Side-chain swaps in a minibinder against a TetR-like domain

The binder covered a largely hydrophobic surface of helices and loops, with a few charged side chains among them. This surface belonged to a Tetracyclin repressor-like C-terminal domain-containing protein from unclassified Planctomycetota. All structures and binding outcomes here were computed, not measured.

Target sequence: MPERKSPDELLDRILAADRRYARDAYIFVSEALGYTVQRAGRVGHVSGPELCEGMAEFALGQFGRLARAVLDSWGIRSSEDIGAIVFNMVEVGLLHKTDEDRREDFVDALDFDEAFDRGFELHLTRSDDDASDPEG

Starting minibinder, 90 residues: NLGMEEPSPSEFLRRAFFAILDAVLELVVKDEKLRAELRKKGEEAVEKVKGFEPKNAKERNQVIGGLLREVLKDNLPKKIVDKVVDLVVN

Predicted starting complex, target first:
């Protein structure tokens, strides 16, 4: 029988097997799931698309208009990445899924350009010296 | 759910602050030593609000904006620091 492991030990196993996502990404998705379930007002399961939409709302509330930059720094660039994180947690027993839950539910489940401010760019890396800004 | 206890508003503030700071530093500070120095300043700054429990996300993000300004102001152009703070607060 498998031993019970702490959540931190299970996350360590995930991170050793899949290096695409930061530890904070897993913690964030778990909290976003809790937020989404509570917002839905029902006991039990939310769908992949519902989780993705709830996560976008949760991220915007938490990080403001820097939400996409934060998610990107963790490796989360599309709803498929959210799905990969969810199923990594299912595989080690951190989350449970129904037989109806599939990785394909996360394909195109959220358009990051529409959900987050796609027009935002921080252009600091192109101008390192404020006194010599060529645009005046 | 992971079955873990929810973080307090104070713990949540700390995690959100560093998530934002690390993302900003990665985008705009190329020197790894300076990034580490500014992150250390972040640790010092967040200690000033240790135990503060924001009432809501707006209050939390306003405090985070102030901490970001304190950490970044001496090493980044003012217009960029103002923009980072604006994106978090508004």
């Amino acid at each position: 029988m498998p031993e019970r492991k702490s959540p931190d030990e299970l996350l360590d196993r995930i991170l050793a097997a899949d290096r695409r996502y930061a530890r904070d990404a897993y913690i964030f998705v778990s909290e976003a799931l809790g937020y989404t379930v509570q917002r839905a007002g029902r006991v039990g399961h939310v769908s992949g698309p519902e989780l993705c939409e709830g996560m976008a709302e949760f991220a915007l509330g938490q990080f403001g208009r820097l939400a996409r930059a934060v998610l990107d720094s963790w490796g989360i660039r599309s709803s498929e990445d959210i799905g990969a994180i969810v199923f990594n947690m299912v595989e080690v027993g951190l989350l449970h899924k129904t037989d109806e839950d599939r990785r394909e539910d996360f394909v195109d489940a959220l358009d990051f350009d529409e959900a987050f401010d796609r027009g935002f760019e921080l252009h600091l890396t192109r101008s390192d010296d404020d006194a010599s800004d060529p645009e005046g | 759910n992971l079955g873990m206890e929810e973080p307090s508003p104070s713990e949540f503030l700390r995690r959100a602050f560093f998530a934002i700071l690390d993302a900003v530093l990665e985008l705009v500070v190329k020197d790894e030593k300076l990034r580490a120095e500014l992150r250390k300043k972040g640790e010092e700054a967040v200690e000033k609000v240790k135990g503060f429990e924001p009432k809501n996300a707006k209050e939390r993000n306003q405090v985070i904006g102030g901490l970001l300004r304190e950490v970044l102001k001496d090493n980044l152009p003012k217009k960029i620091v103002d923009k980072v703070v604006d994106l978090v607060v508004n």

The binder's helix 1 lay across target F63, V70 and W74, its helix 3 reached the backbone of target G61, and its helix 4 met target R65, L66, F120 and L122. Each variant was made from the best design so far, called the parent sequence, and compared with it.

1. N1→T with L87→Y, set against the parent sequence, left the parent a large advantage in predicted binding. In helix 4, tyrosine kept leucine's contacts and added a hydrogen bond to target R65, while the N-terminal residue lost its faint contacts. Binder V84 and V88 came away from target L122 and L66, and binder R60 lost its hydrogen bond to target G61. The larger ring may have displaced its neighbours, though neither swap was tested alone.

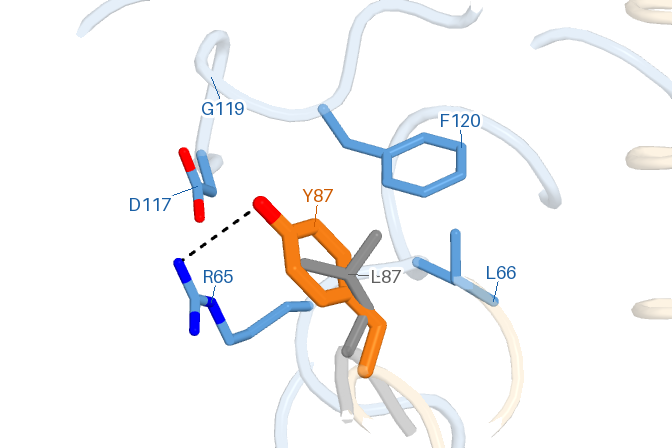
L87→Y near target R65, L66 and F120, with the old side chain gray, the new one orange and target residues blue. Here and below, any dashes link polar atoms that lie close in one sampled model; the discussion ignores those that don't recur across predictions.

2. Predicted binding after I20→T was far worse than the parent's. Isoleucine in helix 1 had rested against target F63, whereas threonine only grazed F63, L66 and V70. A smaller side chain bearing a hydroxyl was probably a poor cover for this oily patch.

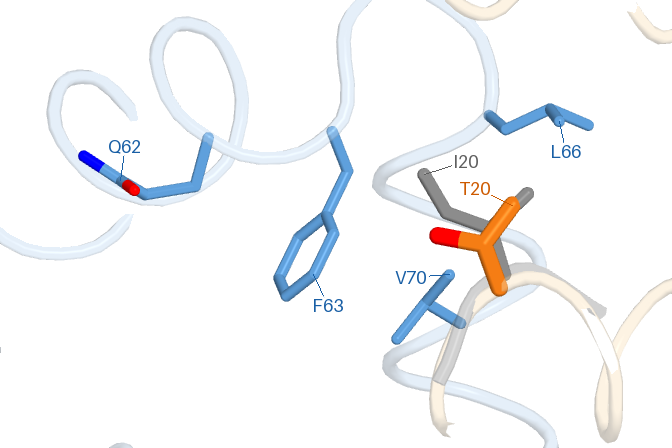
I20→T beside target F63, L66 and V70.

3. With A23→F and E26→Q, the complex was expected to form much less readily. In helix 1, A23 had sat against target V70 and E26 had skimmed target S73. The variant could not be placed reliably, so its contacts were unknown. Phenylalanine may have overfilled a space suited to a methyl group, but the second swap could also have contributed.

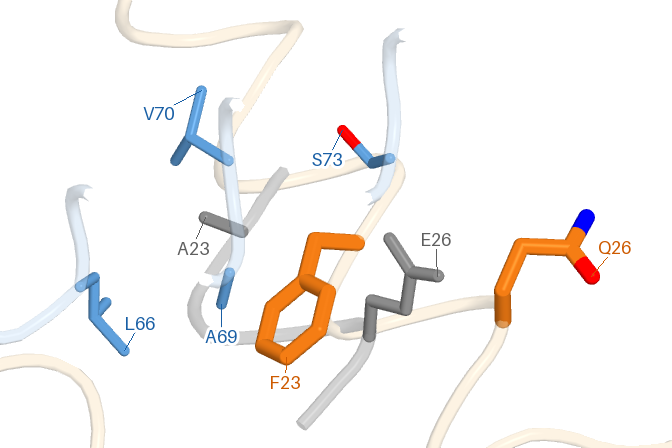
A23→F and E26→Q with target L66, A69, V70 and S73.

4. L2→E with R15→P versus the parent sequence: the predicted advantage went to the parent. The binder's N-terminal loop lost its hold on target S30 and L94, helix 1 lost its salt bridge to target E31, and the binder shifted. New contacts with target Q62 and L122 apparently did not compensate. Either loss could have mattered, as could proline's tendency to disrupt helices.

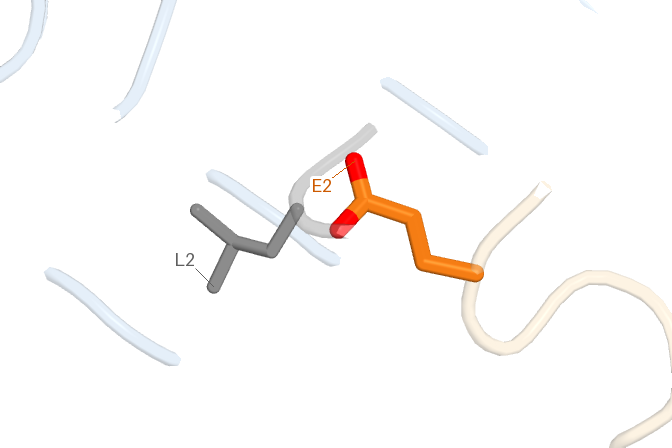
L2→E, with the parent superimposed on the variant's pose and no target residue near enough to draw.

5. Modelled binding after E26→L and I80→T was better than the parent's. Position 26 in helix 1 still only brushed target S73. In helix 4, I80 had grazed target L122, whereas T80 settled against target L124, joined by binder K83 and V84. This gathering around one leucine might explain the gain, although neither swap was isolated. The variant became the parent sequence.

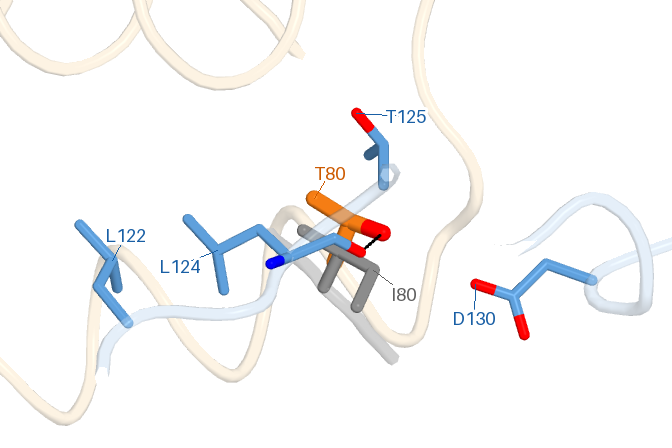
I80→T near target L122, L124, T125 and D130.

6. With L87→Q, the complex was predicted to form less readily. Glutamine preserved the backbone hydrogen bond to target R65 and the packing against R65 and L66. Elsewhere, binder V28 and K83 left target L124, and binder P77 left target D130. A polar amide seemed to suit this mostly nonpolar site less well than leucine.

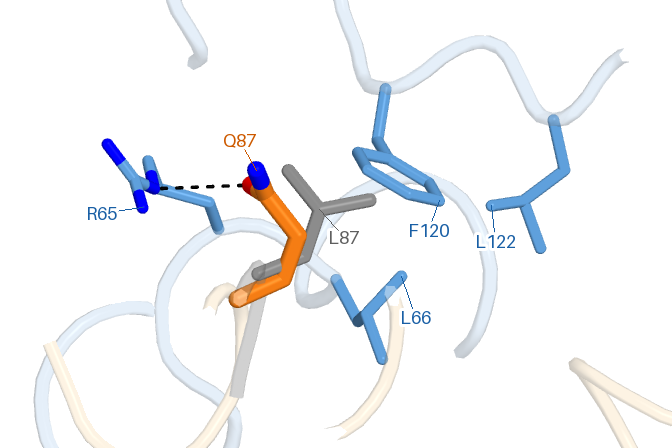
L87→Q among target R65, L66, F120 and L122.

7. L87→E, compared with the parent sequence, gave the parent a wide predicted lead. Glutamate lay against target R65, L66 and F120, but the backbone hydrogen bond to R65 disappeared. The binder shifted, and its V28 and N61 lost their contacts. Despite the nearby arginine, putting a charge among hydrophobic groups probably cost more than putting a neutral amide there.

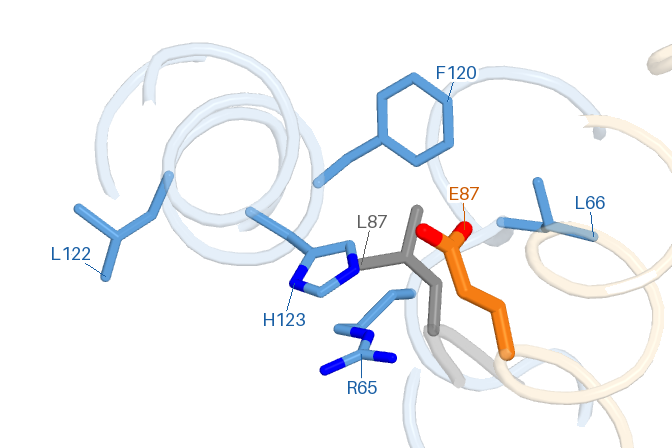
L87→E among target R65, L66, F120 and L122.

8. Computed binding after R15→Y and A23→D was far poorer than the parent's. These helix 1 positions had supplied the salt bridge to target E31 and close packing against target A69 and V70. No dependable arrangement emerged for the variant, and this pair alone could not distinguish losing one charge from introducing another.

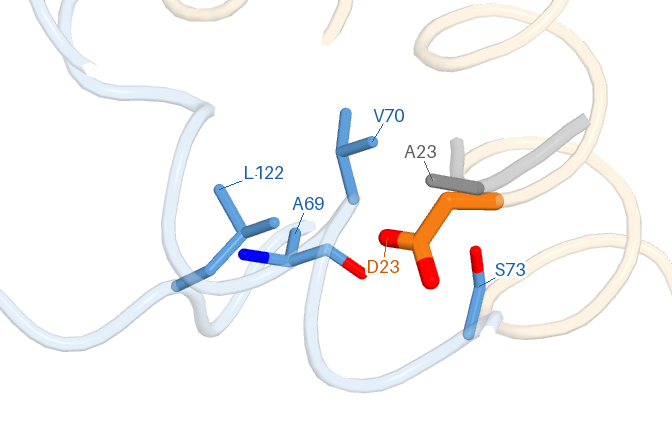
A23→D near target A69, V70 and S73, with the variant superimposed on the parent's pose.

9. With K83→P, the complex was expected to form far less readily. Lysine had leaned on target L124, while proline made no lasting contact. Proline also lacks the backbone NH that a helix uses for hydrogen bonding, so it may have distorted helix 4.

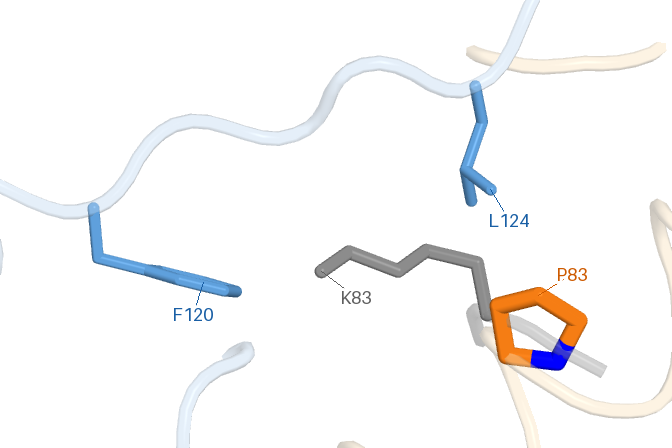
K83→P near target F120 and L124.

10. K83→I versus the parent sequence: predicted binding favored the parent. Both side chains met target L124, so the contacts did not explain the decline. Lysine's flexible hydrocarbon stem may have fitted this helical position better than a β-branched side chain.

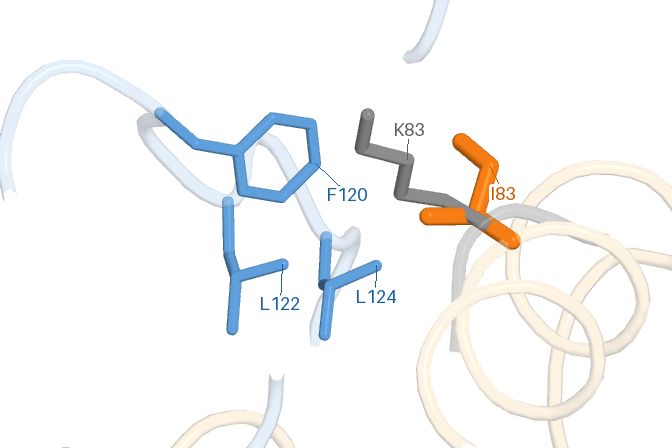
K83→I beside target F120, L122 and L124.

11. Predicted binding after I20→V was weaker than the parent's. Valine still touched target F63, but with one carbon fewer. Together with the larger loss for threonine, this suggested that both size and hydrophobicity counted at binder position 20.

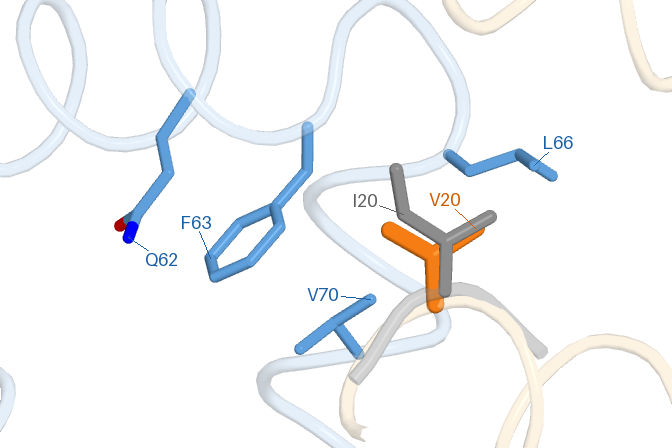
I20→V beside target F63, L66 and V70.

12. With A23→D alone, the complex was predicted to form much less readily. Alanine had nestled against target A69 and V70, and the variant's placement was uncertain. This swap was therefore damaging even without R15→Y, probably because a tight nonpolar site could neither fit nor solvate a carboxylate.

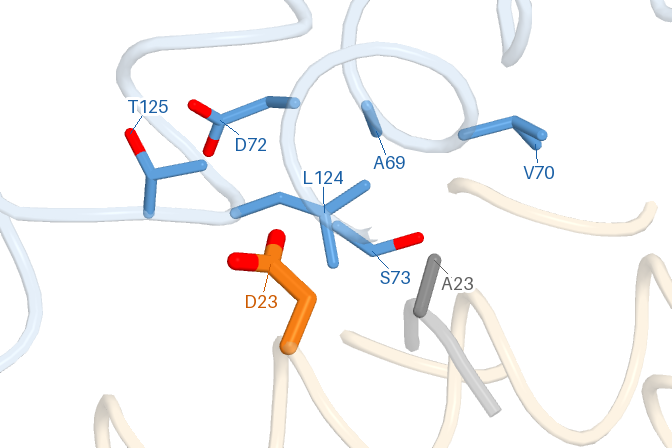
A23→D near target A69, V70, D72 and S73.

13. V28→N, set against the parent sequence, left the parent far ahead in modelled binding. Valine in helix 1 had pressed against target L124, but asparagine found no stable partner. Binder K83 also left L124, and binder N61 and P77 lost their contacts. The valine thus appeared to support a hydrophobic cluster shared between helices 1 and 4.

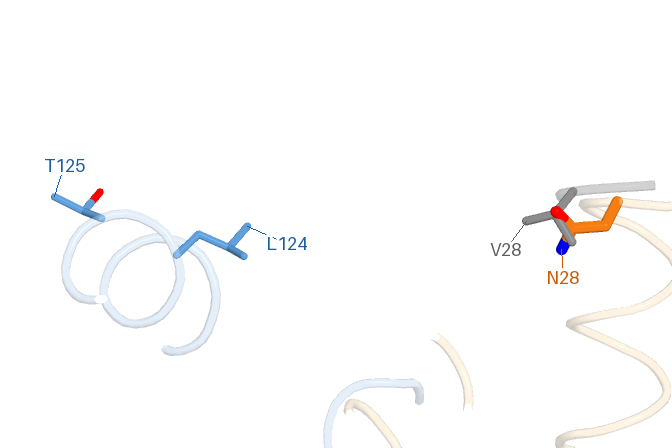
V28→N with target L124 and T125.

14. Expected binding after N1→K and L27→S was worse than the parent's. The N-terminal residue remained peripheral. In helix 1, serine sat against target L122, which leucine had only skimmed, but binder V28 and K83 lost target L124. The new contact may have come at the expense of that cluster, though the two swaps could not be separated.

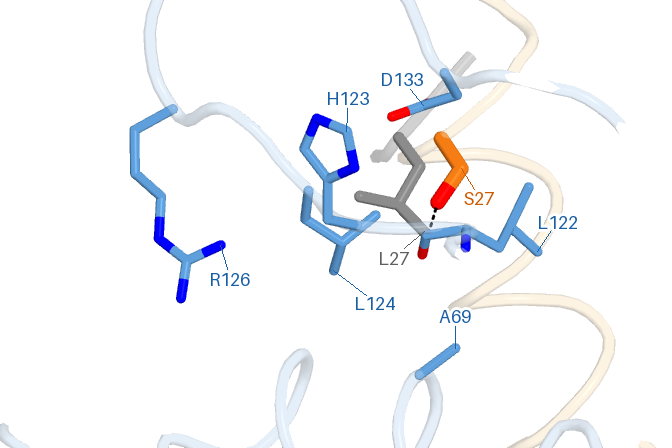
L27→S near target A69, L122, L124 and R126.

15. With N61→R, the complex was predicted to form more readily. Arginine in helix 3 retained asparagine's hydrogen bond to the backbone of target G61 and also lay along target Q62 and F63. Its longer chain could offer packing and hydrogen bonding together, which apparently outweighed binder F12 leaving target Q62 and binder R60 losing its bond to target G61. This variant became the parent sequence.

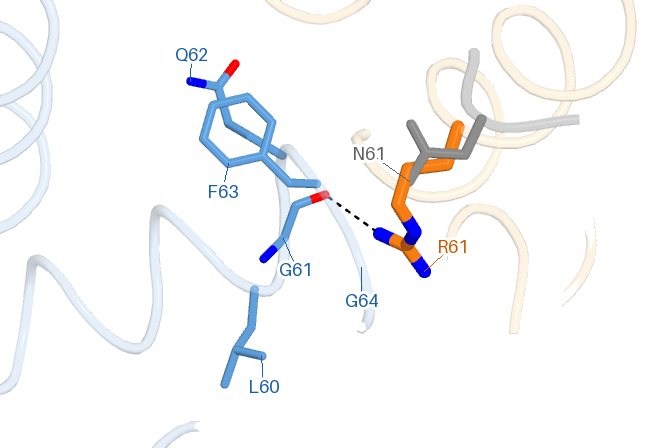
N61→R alongside target G61, Q62 and F63.

16. D22→N with D86→E versus the parent sequence: predicted binding was roughly tied. Position 22 in helix 1 had no persistent target contact before or after. In helix 4, glutamate kept the salt bridge to target R65, though not aspartate's backbone hydrogen bond. Either acid seemed adequate, and the parent was retained.

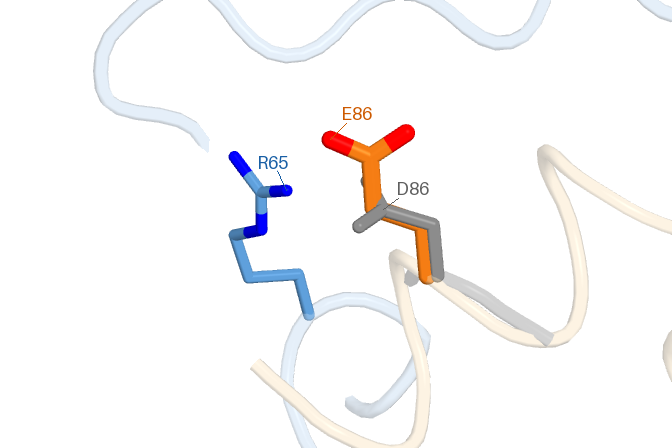
D86→E beside target R65.

17. Modelled binding after L76→D fell below the parent's. This loop leucine had only brushed target R126, and aspartate formed no salt bridge in its place. So small a contact change hardly explained the result, and an effect on the binder's own loop was possible.

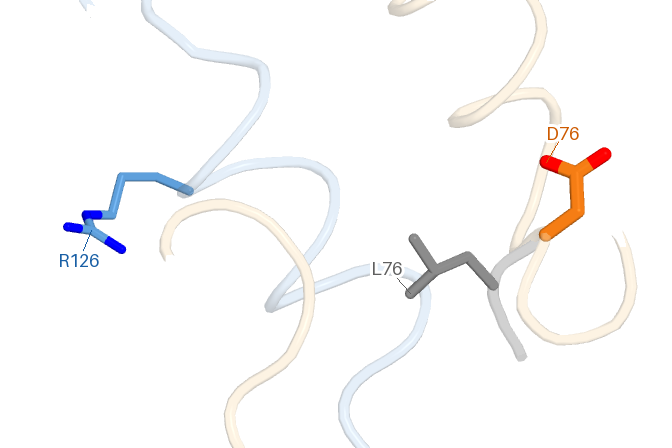
L76→D near target R126.

18. With T80→I and V88→L, the complex was expected to form about as readily as before. Within helix 4, position 80 lost target L124, while the longer L88 kept target L66 and also reached F63. A loss and a gain may have cancelled, or both may have mattered little. The parent was retained.

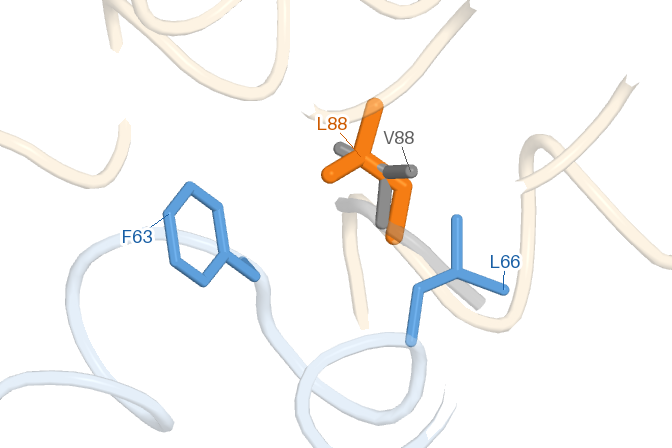
V88→L with target F63 and L66.

The best design overall was variant 15, carrying E26→L, I80→T and N61→R. Its predicted binding was far better than that of the start, and its interface was modelled with confidence.

Final sequence: NLGMEEPSPSEFLRRAFFAILDAVLLLVVKDEKLRAELRKKGEEAVEKVKGFEPKNAKERRQVIGGLLREVLKDNLPKKTVDKVVDLVVN

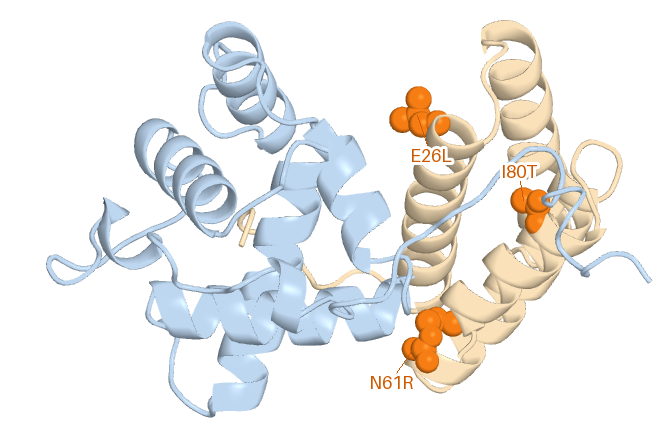
The final complex, with the target pale blue, the binder pale orange and side chains that differ from the start as orange spheres.

The predictions favored closely fitted nonpolar side chains on binder helix 1: isoleucine at 20 against target F63, a small alanine at 23 against target V70, and valine at 28 against target L124. On helix 4, they favored lysine at 83, which joined T80 and V84 around the same target leucine, and leucine at 87, which covered target L66 and F120 while its backbone bonded to target R65.

Around that core, they favored arginine at binder 61 to engage target G61 through F63. The best design also kept salt bridges from binder R15 to target E31 and from binder 86, where either acid seemed to serve, to target R65. The changes to avoid were polar side chains at binder 20, 28 and 87, a shorter one at 20, aspartate at 23 or 76, and proline or isoleucine at 83. Paired swaps also argued, less firmly, against aromatic bulk at 23 and 87.